# Walking a nanobody across a DUF4440 domain, one step at a time

The target is a DUF4440 domain-containing protein from a Blastocatellia bacterium; the sequence here may be one domain of it.

Target sequence: MKSIFAAAALITVLSLCNLTDKLKPSANSNDRQTTTAEKENSEADREAVKNELMKLEKELTDASFAGDISVLARSIADDYVGTGADGSTQTKNQLLASTKPDKVTKSWTITDAQLVSLSKDSAVLTYVQTQLLRNGRTFRARITDTFVKRDGHWLIQAEQQTIMK

The site mixes helix, strand and loop. Acidic residues (Glu57, Asp145, Glu159) lie near greasy ones such as Leu60 and Ile143. Elsewhere are a polar strand stretch (Thr83 to Gln90), a loop acid (Asp86), and a strand patch with Leu133, Arg137 and Phe139.

The binder is a nanobody, which meets its target through three loops, CDR1 to CDR3. Numbering is sequential along each chain.

Starting binder: QVQLQESGGGLVQAGGSLRLSCAASGNLLLIFSMGWYRQAPGKEREFVASITDDGSTNYADSVKGRFTISRDNAKNTVYLQMNSLKPEDTAVYYCAVGKIRVFRWSRDYDYWGQGTQVTVSS

Co-folded model of the target and the binder:
């Protein structure tokens, strides 16, 4: 069902085609109802993907604090790039090599999650992570994650953080 | 990256004092904590003292009351005043810096100096 868009209207512009007898007065009510139902289903599907990605984010954050390299290795894309708040970059191999049990963070929360974009095999999610440190201080960062879906699995392909006051 | 340079180590008689310094240079954005660790021959590196950017301090029990950590944020320098030194304090002392989550998925961003030897004779 491709691309009937264009030309039919233009050809009739030549205007003297006597094809009006062949034209059925087709109702477009199906198109309208189908579009409404597809839009509602698409919004439900979008919300389901957002929740799935947020669950993955929480799992990865827990694994990262635990120093669980195997969980990270399964869910971080091989072409991953992280961009730190100081402008430095990190590959997947560098990430895995530096992953150790965290001794600084007491607890964390995620708020203000937004699914910025969604396509068949990609998504962009942003949220605020707040960390409570063992010394009583809090830190907040805006995180933006780019996900790709490969072989039926969502992977993080890129991550940017910005420190908030 | 962060470069750390310790100084102030040396040989001192038991009961004496030393002051260690550690100057940080390089990419100093987001430094959260600075501190001191020590490692005696054949032992694991152990925590000595730390200070956060707001001045909060923490000490190992073995040094409380004898050691004082302080920080000069304008110079990006941390100091360890070591009083009433004991032979058991003999070790290589390492400066360490912790940054606030330079990368979200990397949880140990500690930067370390080369170490300075402290030897306390009996």
């Amino acid at each position: 069902m491709k691309s009937i868009f264009a030309a039919a209207a233009l050809i009739t512009v030549l205007s003297l085609c006597n094809l009006t007898d062949k034209l059925k007065p087709s109702a477009n009510s199906n198109d309208r109802q189908t579009t409404t139902a597809e839009k509602e289903n698409s919004e439900a599907d979008r919300e389901a993907v957002k929740n799935e990605l947020m669950k993955l984010e929480k799992e990865l954050t827990d694994a990262s604090f635990a120093g669980d390299i195997s969980v990270l290795a399964r869910s971080i894309a091989d072409d991953y790039v992280g961009t730190g708040a100081d402008g430095s970059t990190q590959t997947k191999n560098q990430l895995l090599a530096s992953t150790k049990p965290d001794k600084v963070t007491k607890s964390w929360t995620i708020t203000d999650a937004q699914l910025v974009s969604l396509s068949k095999d990609s998504a962009v999610l942003t949220y605020v992570q707040t960390q409570l440190l063992r010394n009583g201080r809090t830190f907040r960062a805006r995180i933006t994650d780019t996900f790709v879906k490969r072989d039926g699995h969502w992977l993080i392909q890129a991550e940017q953080q910005t420190i908030m006051k | 990256q962060v470069q750390l340079q310790e100084s102030g180590g040396g040989l001192v008689q038991a009961g004496g004092s030393l002051r260690l310094s550690c100057a940080a240079s390089g990419n100093l954005l987001l430094i959260f904590s600075m501190g001191w660790y020590r490692q005696a021959p054949g032992k694991e590196r152990e925590f000595v003292a730390s200070i956060t950017d707001d001045g909060s301090t923490n000490y190992a029990d073995s040094v409380k009351g004898r050691f004082t950590i302080s920080r000069d944020n304008a110079k990006n320098t941390v100091y360890l005043q070591m009083n009433s030194l004991k032979p058991e304090d003999t070790a290589v002392y390492y400066c360490a810096v912790g940054k606030i989550r330079v990368f979200r998925w990397s949880r140990d961003y500690d930067y370390w100096g080369q170490g300075t030897q402290v030897t306390v004779s009996s």

Every structure and outcome below is computed: a model's own interface confidence stands in for binding, and nothing was measured. Each step is compared with the incumbent, the best design so far.

## 1. Asp53Glu + Val102Ile + Arg104Glu

If the binder is given Asp53Glu + Val102Ile + Arg104Glu, it will likely bind the target worse. The starting design stays the incumbent.

There, Arg104 in CDR3 forms salt bridges with target Glu57, Asp145 and Glu159. Asp53 in CDR2 pairs with target Arg137, and the backbone of Val102 in CDR3 hydrogen-bonds to Ala85 and Gln161. The variant has no reliable modelled placement, so its new contacts can't be read. A likely contributor is charge: Glu104 would put a negative side chain among target acids.

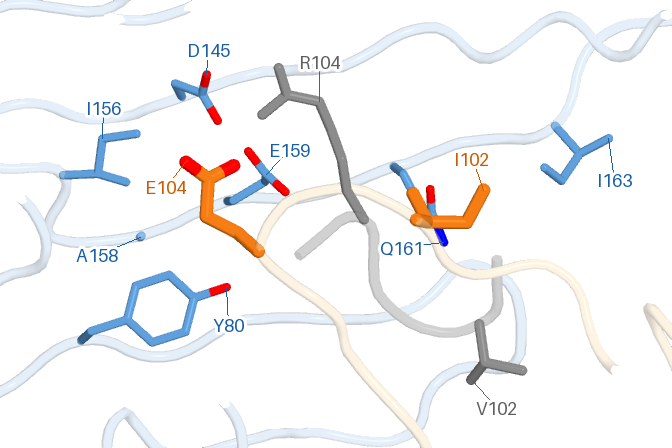
Arg104Glu and Val102Ile laid onto the earlier pose, near target Asp145, Glu159 and Gln161; old side chains are gray, new ones orange and target residues blue. Only one of the repeated predictions is pictured each time, with dashes for its possible hydrogen bonds; a bond that most other predictions lack is treated as absent in the text.

## 2. Phe32Tyr + Trp105His + Arg107Pro

Bottom line on Phe32Tyr + Trp105His + Arg107Pro: improved predicted binding. This triple becomes the incumbent.

In CDR1, Phe32 packs on target Leu133, Arg137 and Phe139; Tyr32 packs on Val104, Leu133 and Asn135, and its side chain hydrogen-bonds to Asn135's backbone. In CDR3, Trp105 sits among Leu60, Tyr80, Leu95, Ile156 and Glu159. His105 instead reaches Thr83, Gly84, Thr89 and Gln90, with hydrogen bonds to Ser88 and Gln90. Position 107 makes little contact either way. The polar newcomers probably suit their polar surroundings, but the whole pose shifts, so no single replacement earns the credit.

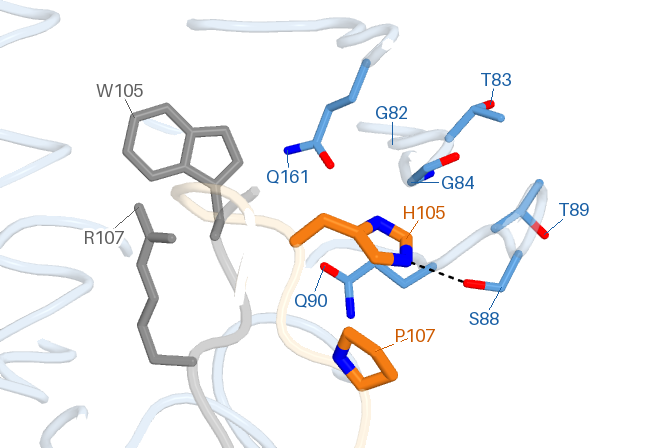
Trp105His and Arg107Pro, with target Gly84, Ser88 and Gln90 among the residues drawn.

## 3. Tyr32Asp

log: mut=Tyr32Asp vs ref=the incumbent -> worse (predicted). The incumbent stays.

Tyr32 packs on target Val104, Leu133 and Asn135 and hydrogen-bonds to Asn135's backbone. With Asp32 the model settles on no trustworthy pose. Asp is smaller, charged and lacks an aromatic ring, so it probably can't replace that packing.

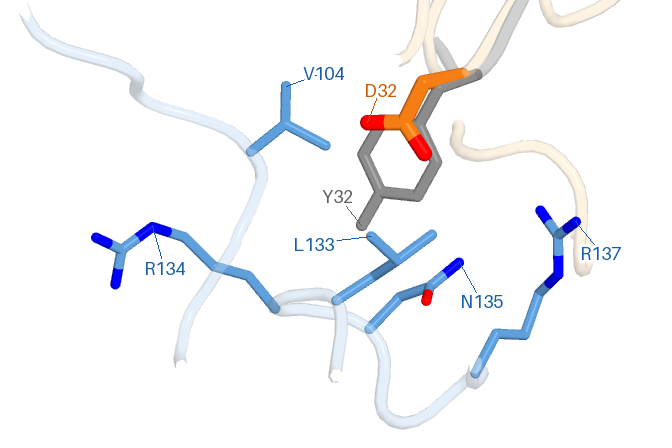
Tyr32Asp laid onto the earlier pose, near target Val104, Leu133 and Asn135.

## 4. Tyr32Ile + Ile100Met + Tyr109Phe

The likely effect of Tyr32Ile + Ile100Met + Tyr109Phe is that binding gets weaker. The incumbent is unchanged.

Tyr32 has the contacts just described, Ile100 in CDR3 packs on target Leu133, and Tyr109 only grazes Lys100 and Pro101. The variant's pose is too uncertain to interpret. Ile32 is greasy but can't make a side-chain hydrogen bond, which may be part of the loss; the three effects can't be separated.

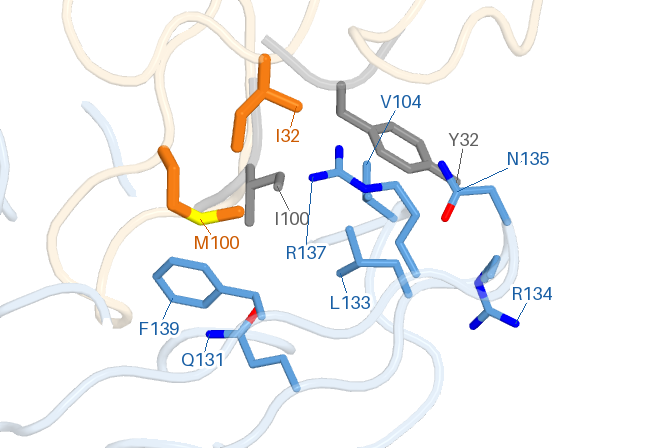
Tyr32Ile and Ile100Met, near target Leu133, Asn135 and Phe139.

## 5. Thr52Ser + Val102Trp + Arg104Val

It is Thr52Ser + Val102Trp + Arg104Val that is being evaluated, and the resulting binder is predicted to be far looser than the incumbent, which stays.

Arg104 still bridges to target Glu57, Asp145 and Glu159. Val102 packs on Phe139 and Gln161, while Thr52 in CDR2 has only a marginal contact with Asn135. No dependable pose emerges for the variant. Uncharged Val104 can't form salt bridges, a plausible contributor, though the much larger Trp102 may matter too.

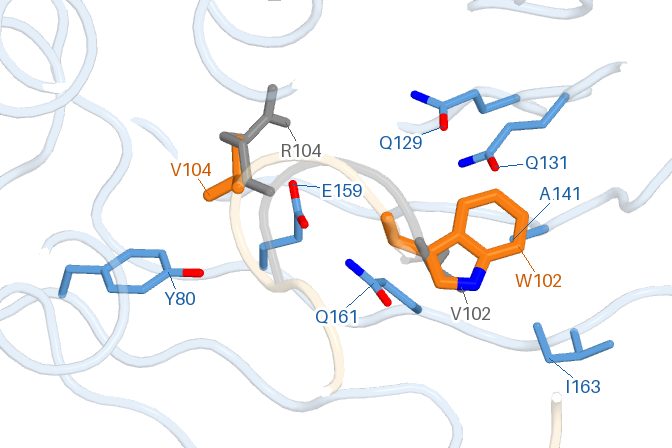
Arg104Val and Val102Trp, near target Glu159 and Gln161.

## 6. Phe103Leu

If the binder is given Phe103Leu, it will likely bind the target better. This single replacement is carried forward into a new incumbent.

Phe103, in CDR3, packs on target Thr61, Phe65, Tyr127, Gln129 and Ile143. Leu103 keeps all of these but Phe65, and its backbone hydrogen-bonds to Gln131 as well as Ser64. Leu30 in CDR1 also gains packing on Ala85 and Asp86, although Arg104 loses its bridge to Asp145. The smaller side chain perhaps fits more easily here, but the contacts alone don't settle it.

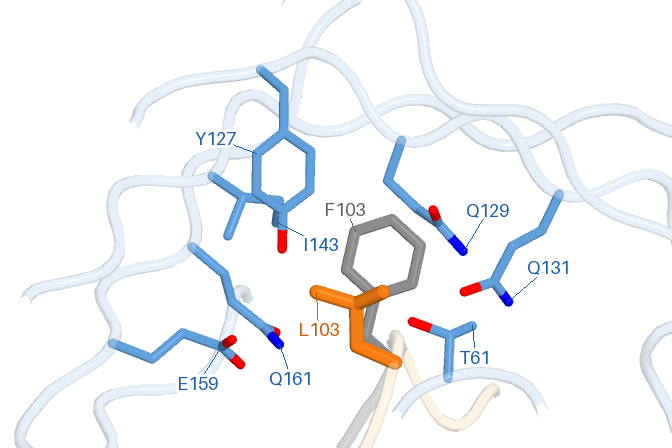
Phe103Leu, near target Thr61, Tyr127, Gln129 and Ile143.

## 7. Val102Ile + Leu103Phe + Arg104Gly

Bottom line on Val102Ile + Leu103Phe + Arg104Gly: much poorer predicted binding. The incumbent holds.

Arg104 bridges to target Glu57 and Glu159; Gly104 has no side chain to do so, and keeps only a backbone hydrogen bond to Ser64. Phe103 now packs on Leu95 and Glu159, away from Leu103's neighbours, while Ile102 still packs on Phe139 and Gln161. The pose shifts and Leu30 loses Ala85 and Asp86. Losing the Arg charge is a likely factor, but not an isolated one.

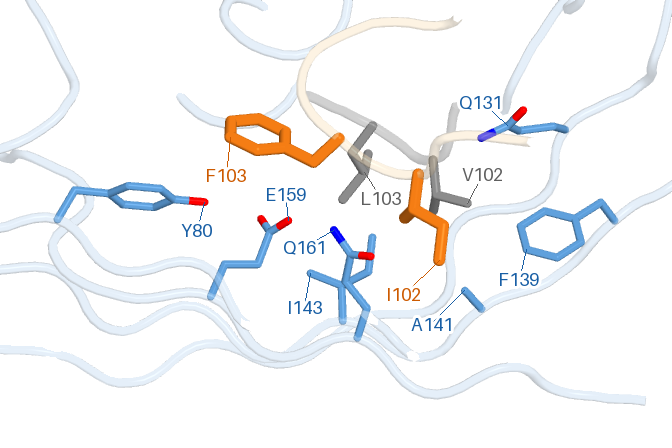
Leu103Phe and Val102Ile, near target Phe139, Ile143 and Glu159.

## 8. Leu30Val + Arg101Thr + His105Phe

log: mut=Leu30Val + Arg101Thr + His105Phe vs ref=the incumbent -> far worse (predicted). Nothing is carried forward.

Leu30 packs on target Ala85, Asp86, Phe139 and Ile163. Arg101's side chain hydrogen-bonds to the backbones of Ser64 and Lys100, and His105's to Ser88 and the backbone of Gly84. The variant can't be placed with confidence. Phe105 lacks a side chain able to hydrogen-bond, one possible reason among three.

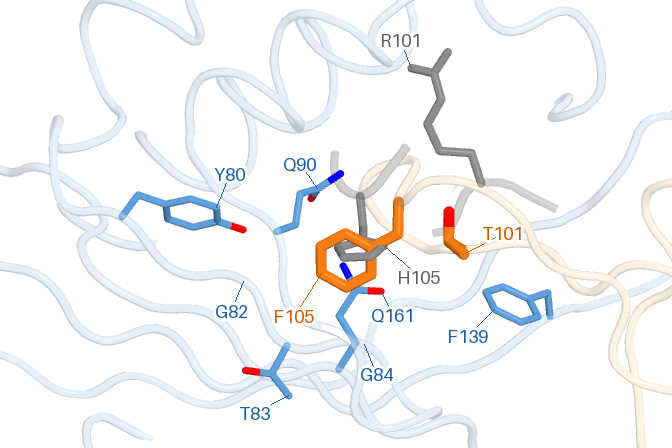
His105Phe and Arg101Thr, near target Thr83, Gly84 and Gln90.

## 9. Lys99Asp

The likely effect of Lys99Asp is that binding gets much weaker. The incumbent stays.

Lys99, in CDR3, forms a salt bridge with target Asp86. Asp99 reverses the charge, so attraction would probably turn to repulsion. The model offers no firm pose to check this against.

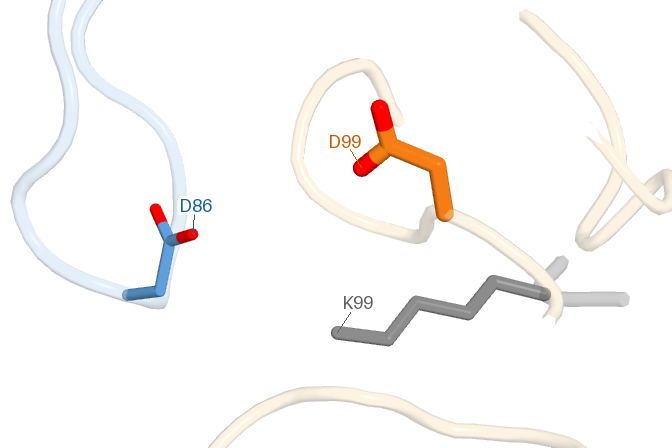
Lys99Asp, near target Asp86.

## 10. Leu28Thr + Asp54Asn + Asp110Ser

It is Leu28Thr + Asp54Asn + Asp110Ser that is being evaluated, and the resulting binder is predicted to be tighter than the incumbent, whose place it takes.

Only position 54, in CDR2, has a steady contact with the target. Asp54 packs on Asn135; Asn54 keeps that and adds side-chain hydrogen bonds to Asn135's side chain and backbone. A neutral amide probably suits this polar neighbour, but positions 28 and 110 changed too, so the gain can't be assigned to Asn54 alone.

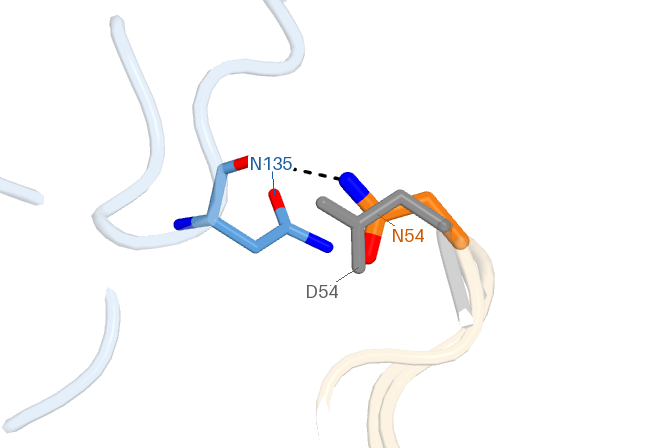
Asp54Asn, near target Asn135.

## 11. Leu30Gly + Tyr32Ile + Ser110Glu

If the binder is given Leu30Gly + Tyr32Ile + Ser110Glu, it will likely bind the target far worse. The incumbent remains.

Leu30 packs on target Ala85, Asp86, Phe139 and Ile163, and Tyr32 on Val104, Leu133 and Asn135. Position 110 has no steady contact. The new pose is unreliable, but Gly30 has no side chain to pack with, a probable part of the loss.

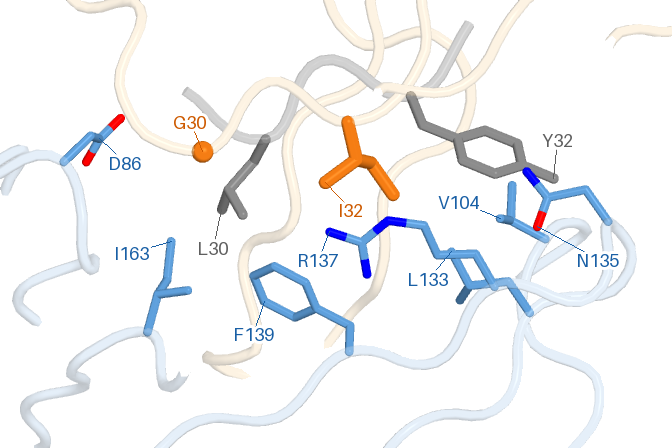
Tyr32Ile and Leu30Gly, near target Asp86, Leu133 and Phe139.

## 12. Asn54Tyr

Bottom line on Asn54Tyr: much poorer predicted binding. Asn54 stays in the incumbent.

Tyr54 still packs on target Asn135 but loses both hydrogen bonds. In CDR1, Leu29 lets go of Asp86, and Leu30 of Ala85 and Asp86. The bulkier ring probably fits less well beside Asn135.

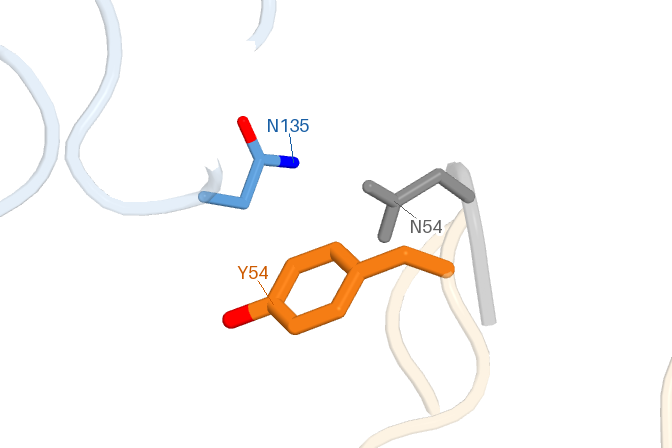
Asn54Tyr, near target Asn135.

## 13. Arg104Ser

log: mut=Arg104Ser vs ref=the incumbent -> worse (predicted). The incumbent stays.

This tests position 104 alone. Arg104 bridges to target Glu57 and Glu159, hydrogen-bonds to Thr61 and packs on Leu95; Ser104 keeps only Leu95. Ser is short and uncharged, so the lost salt bridges are the likeliest reason.

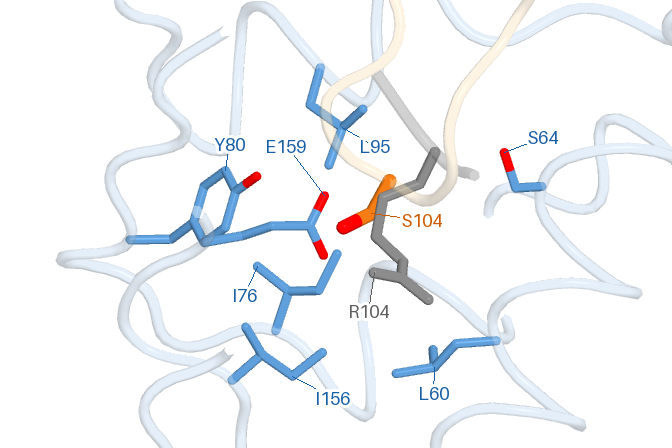
Arg104Ser, near target Leu95 and Glu159.

## 14. Arg104Ser + Ser110Thr + Tyr111His

The likely effect of Arg104Ser + Ser110Thr + Tyr111His is that binding gets weaker. The incumbent is kept.

Here Ser104 hydrogen-bonds to target Glu159 through both side chain and backbone, yet the salt bridges to Glu57 and Glu159 are gone. Positions 110 and 111 have no steady contact before or after. Hydrogen bonds to one acid probably don't make up for the missing charge.

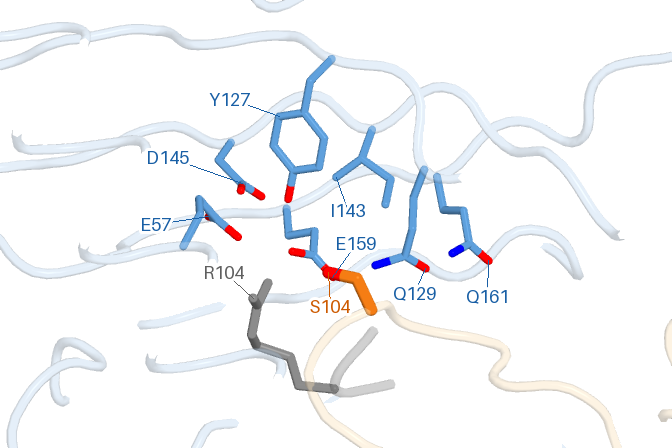
Arg104Ser, near target Glu57, Asp145 and Glu159.

## 15. Tyr32Met + Arg101Gln + Leu103Ile

It is Tyr32Met + Arg101Gln + Leu103Ile that is being evaluated, and the resulting binder is predicted to be far looser than the incumbent, which stands.

Met32 keeps only target Leu133. Gln101 loses Arg101's hydrogen bonds and its packing on Phe65. Ile103 leaves Thr61, Tyr127, Gln129 and Ile143 for Glu159 and Gln161. With the pose shifted and contacts disrupted at all three positions, the loss can't be divided.

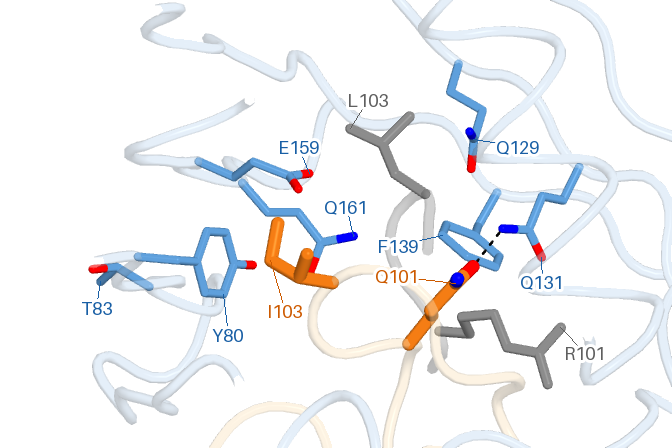
Leu103Ile and Arg101Gln, with the old binder laid onto the new pose, near target Gln129, Glu159 and Gln161.

## 16. Tyr32Asn + Arg101Lys + Ser106Asp

If the binder is given Tyr32Asn + Arg101Lys + Ser106Asp, it will likely bind the target far worse. The incumbent stays.

Asn32 hydrogen-bonds to target Asn135 but loses the packing on Val104 and Leu133. Lys101 keeps just the backbone bond to Gln131, so positive charge alone apparently doesn't preserve Arg101's contacts. Asp106 keeps its backbone bond to Gln90 but loses the one to Ser98. Again, the shares are unknown.

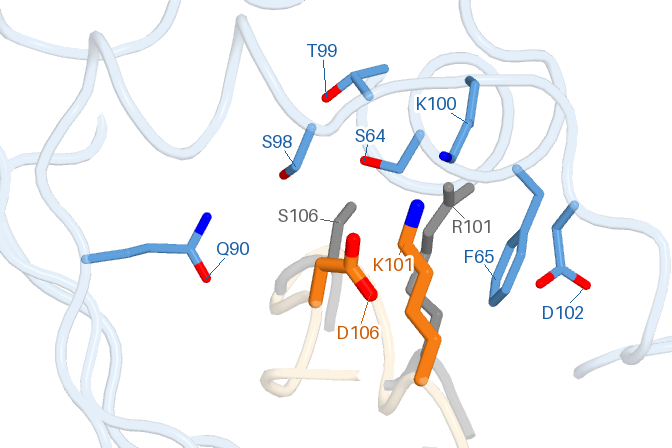
Arg101Lys and Ser106Asp, near target Ser64, Gln90 and Ser98.

## 17. Ile100Tyr

Bottom line on Ile100Tyr: much poorer predicted binding. The incumbent keeps Ile100.

Tyr100 still packs on target Leu133 and Phe139 and even gains a hydrogen bond to Arg137. Around it, though, Leu30 loses Phe139, Tyr32 its hydrogen bond to Asn135, and Leu103 its backbone bond to Ser64. The larger side chain may be crowding its neighbours.

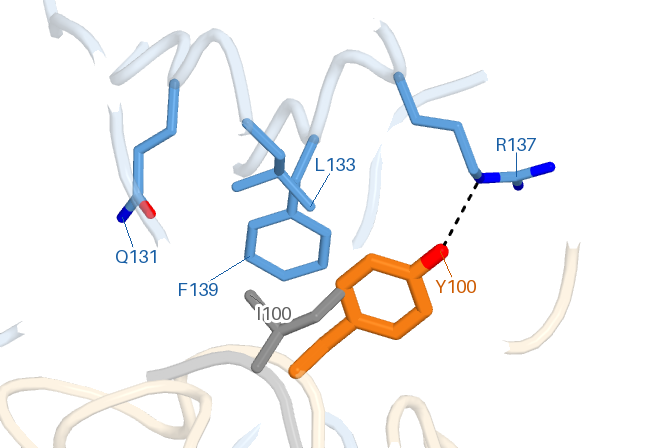
Ile100Tyr, near target Leu133, Arg137 and Phe139.

## The design that comes out on top

The overall best is the design from step 10, predicted to bind far better than the start, with moderate confidence in its modelled interface.

Final binder: QVQLQESGGGLVQAGGSLRLSCAASGNTLLIYSMGWYRQAPGKEREFVASITDNGSTNYADSVKGRFTISRDNAKNTVYLQMNSLKPEDTAVYYCAVGKIRVLRHSPDYSYWGQGTQVTVSS

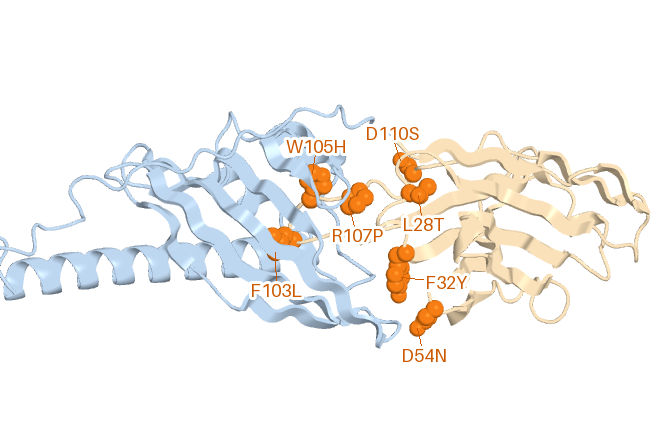
The whole final complex, target pale blue and binder pale orange, with side chains that differ from the start as orange spheres.

## What this target wants from a binder

The predictions favor a positive charge at two CDR3 positions: Lys99 facing Asp86, and Arg104 facing Glu57 and Glu159. Reversing the first, or replacing the second with Ser, is predicted to be costly even as a lone change.

At 32 they favor Tyr, which combines packing with a hydrogen bond at Asn135. Asp is disfavored there as a single replacement, and Ile, Met and Asn only in combinations. At 100, Ile is preferred to Tyr; at 103, Leu is preferred to Phe. Both comparisons are isolated, and in both the smaller side chain is the one predicted to bind better.

Asn54 looks well suited to Asn135, and Tyr there is clearly disfavored, though Asn's predicted advantage over Asp was seen only alongside other changes. Evidence is also shared for greasy Leu30, Arg101 and polar His105: keeping them is sensible, but none was tested alone.

So the predictions favor avoiding negative charge near the target's acids, avoiding bulk at 54 and 100, and not trusting one new hydrogen bond to pay for contacts lost nearby.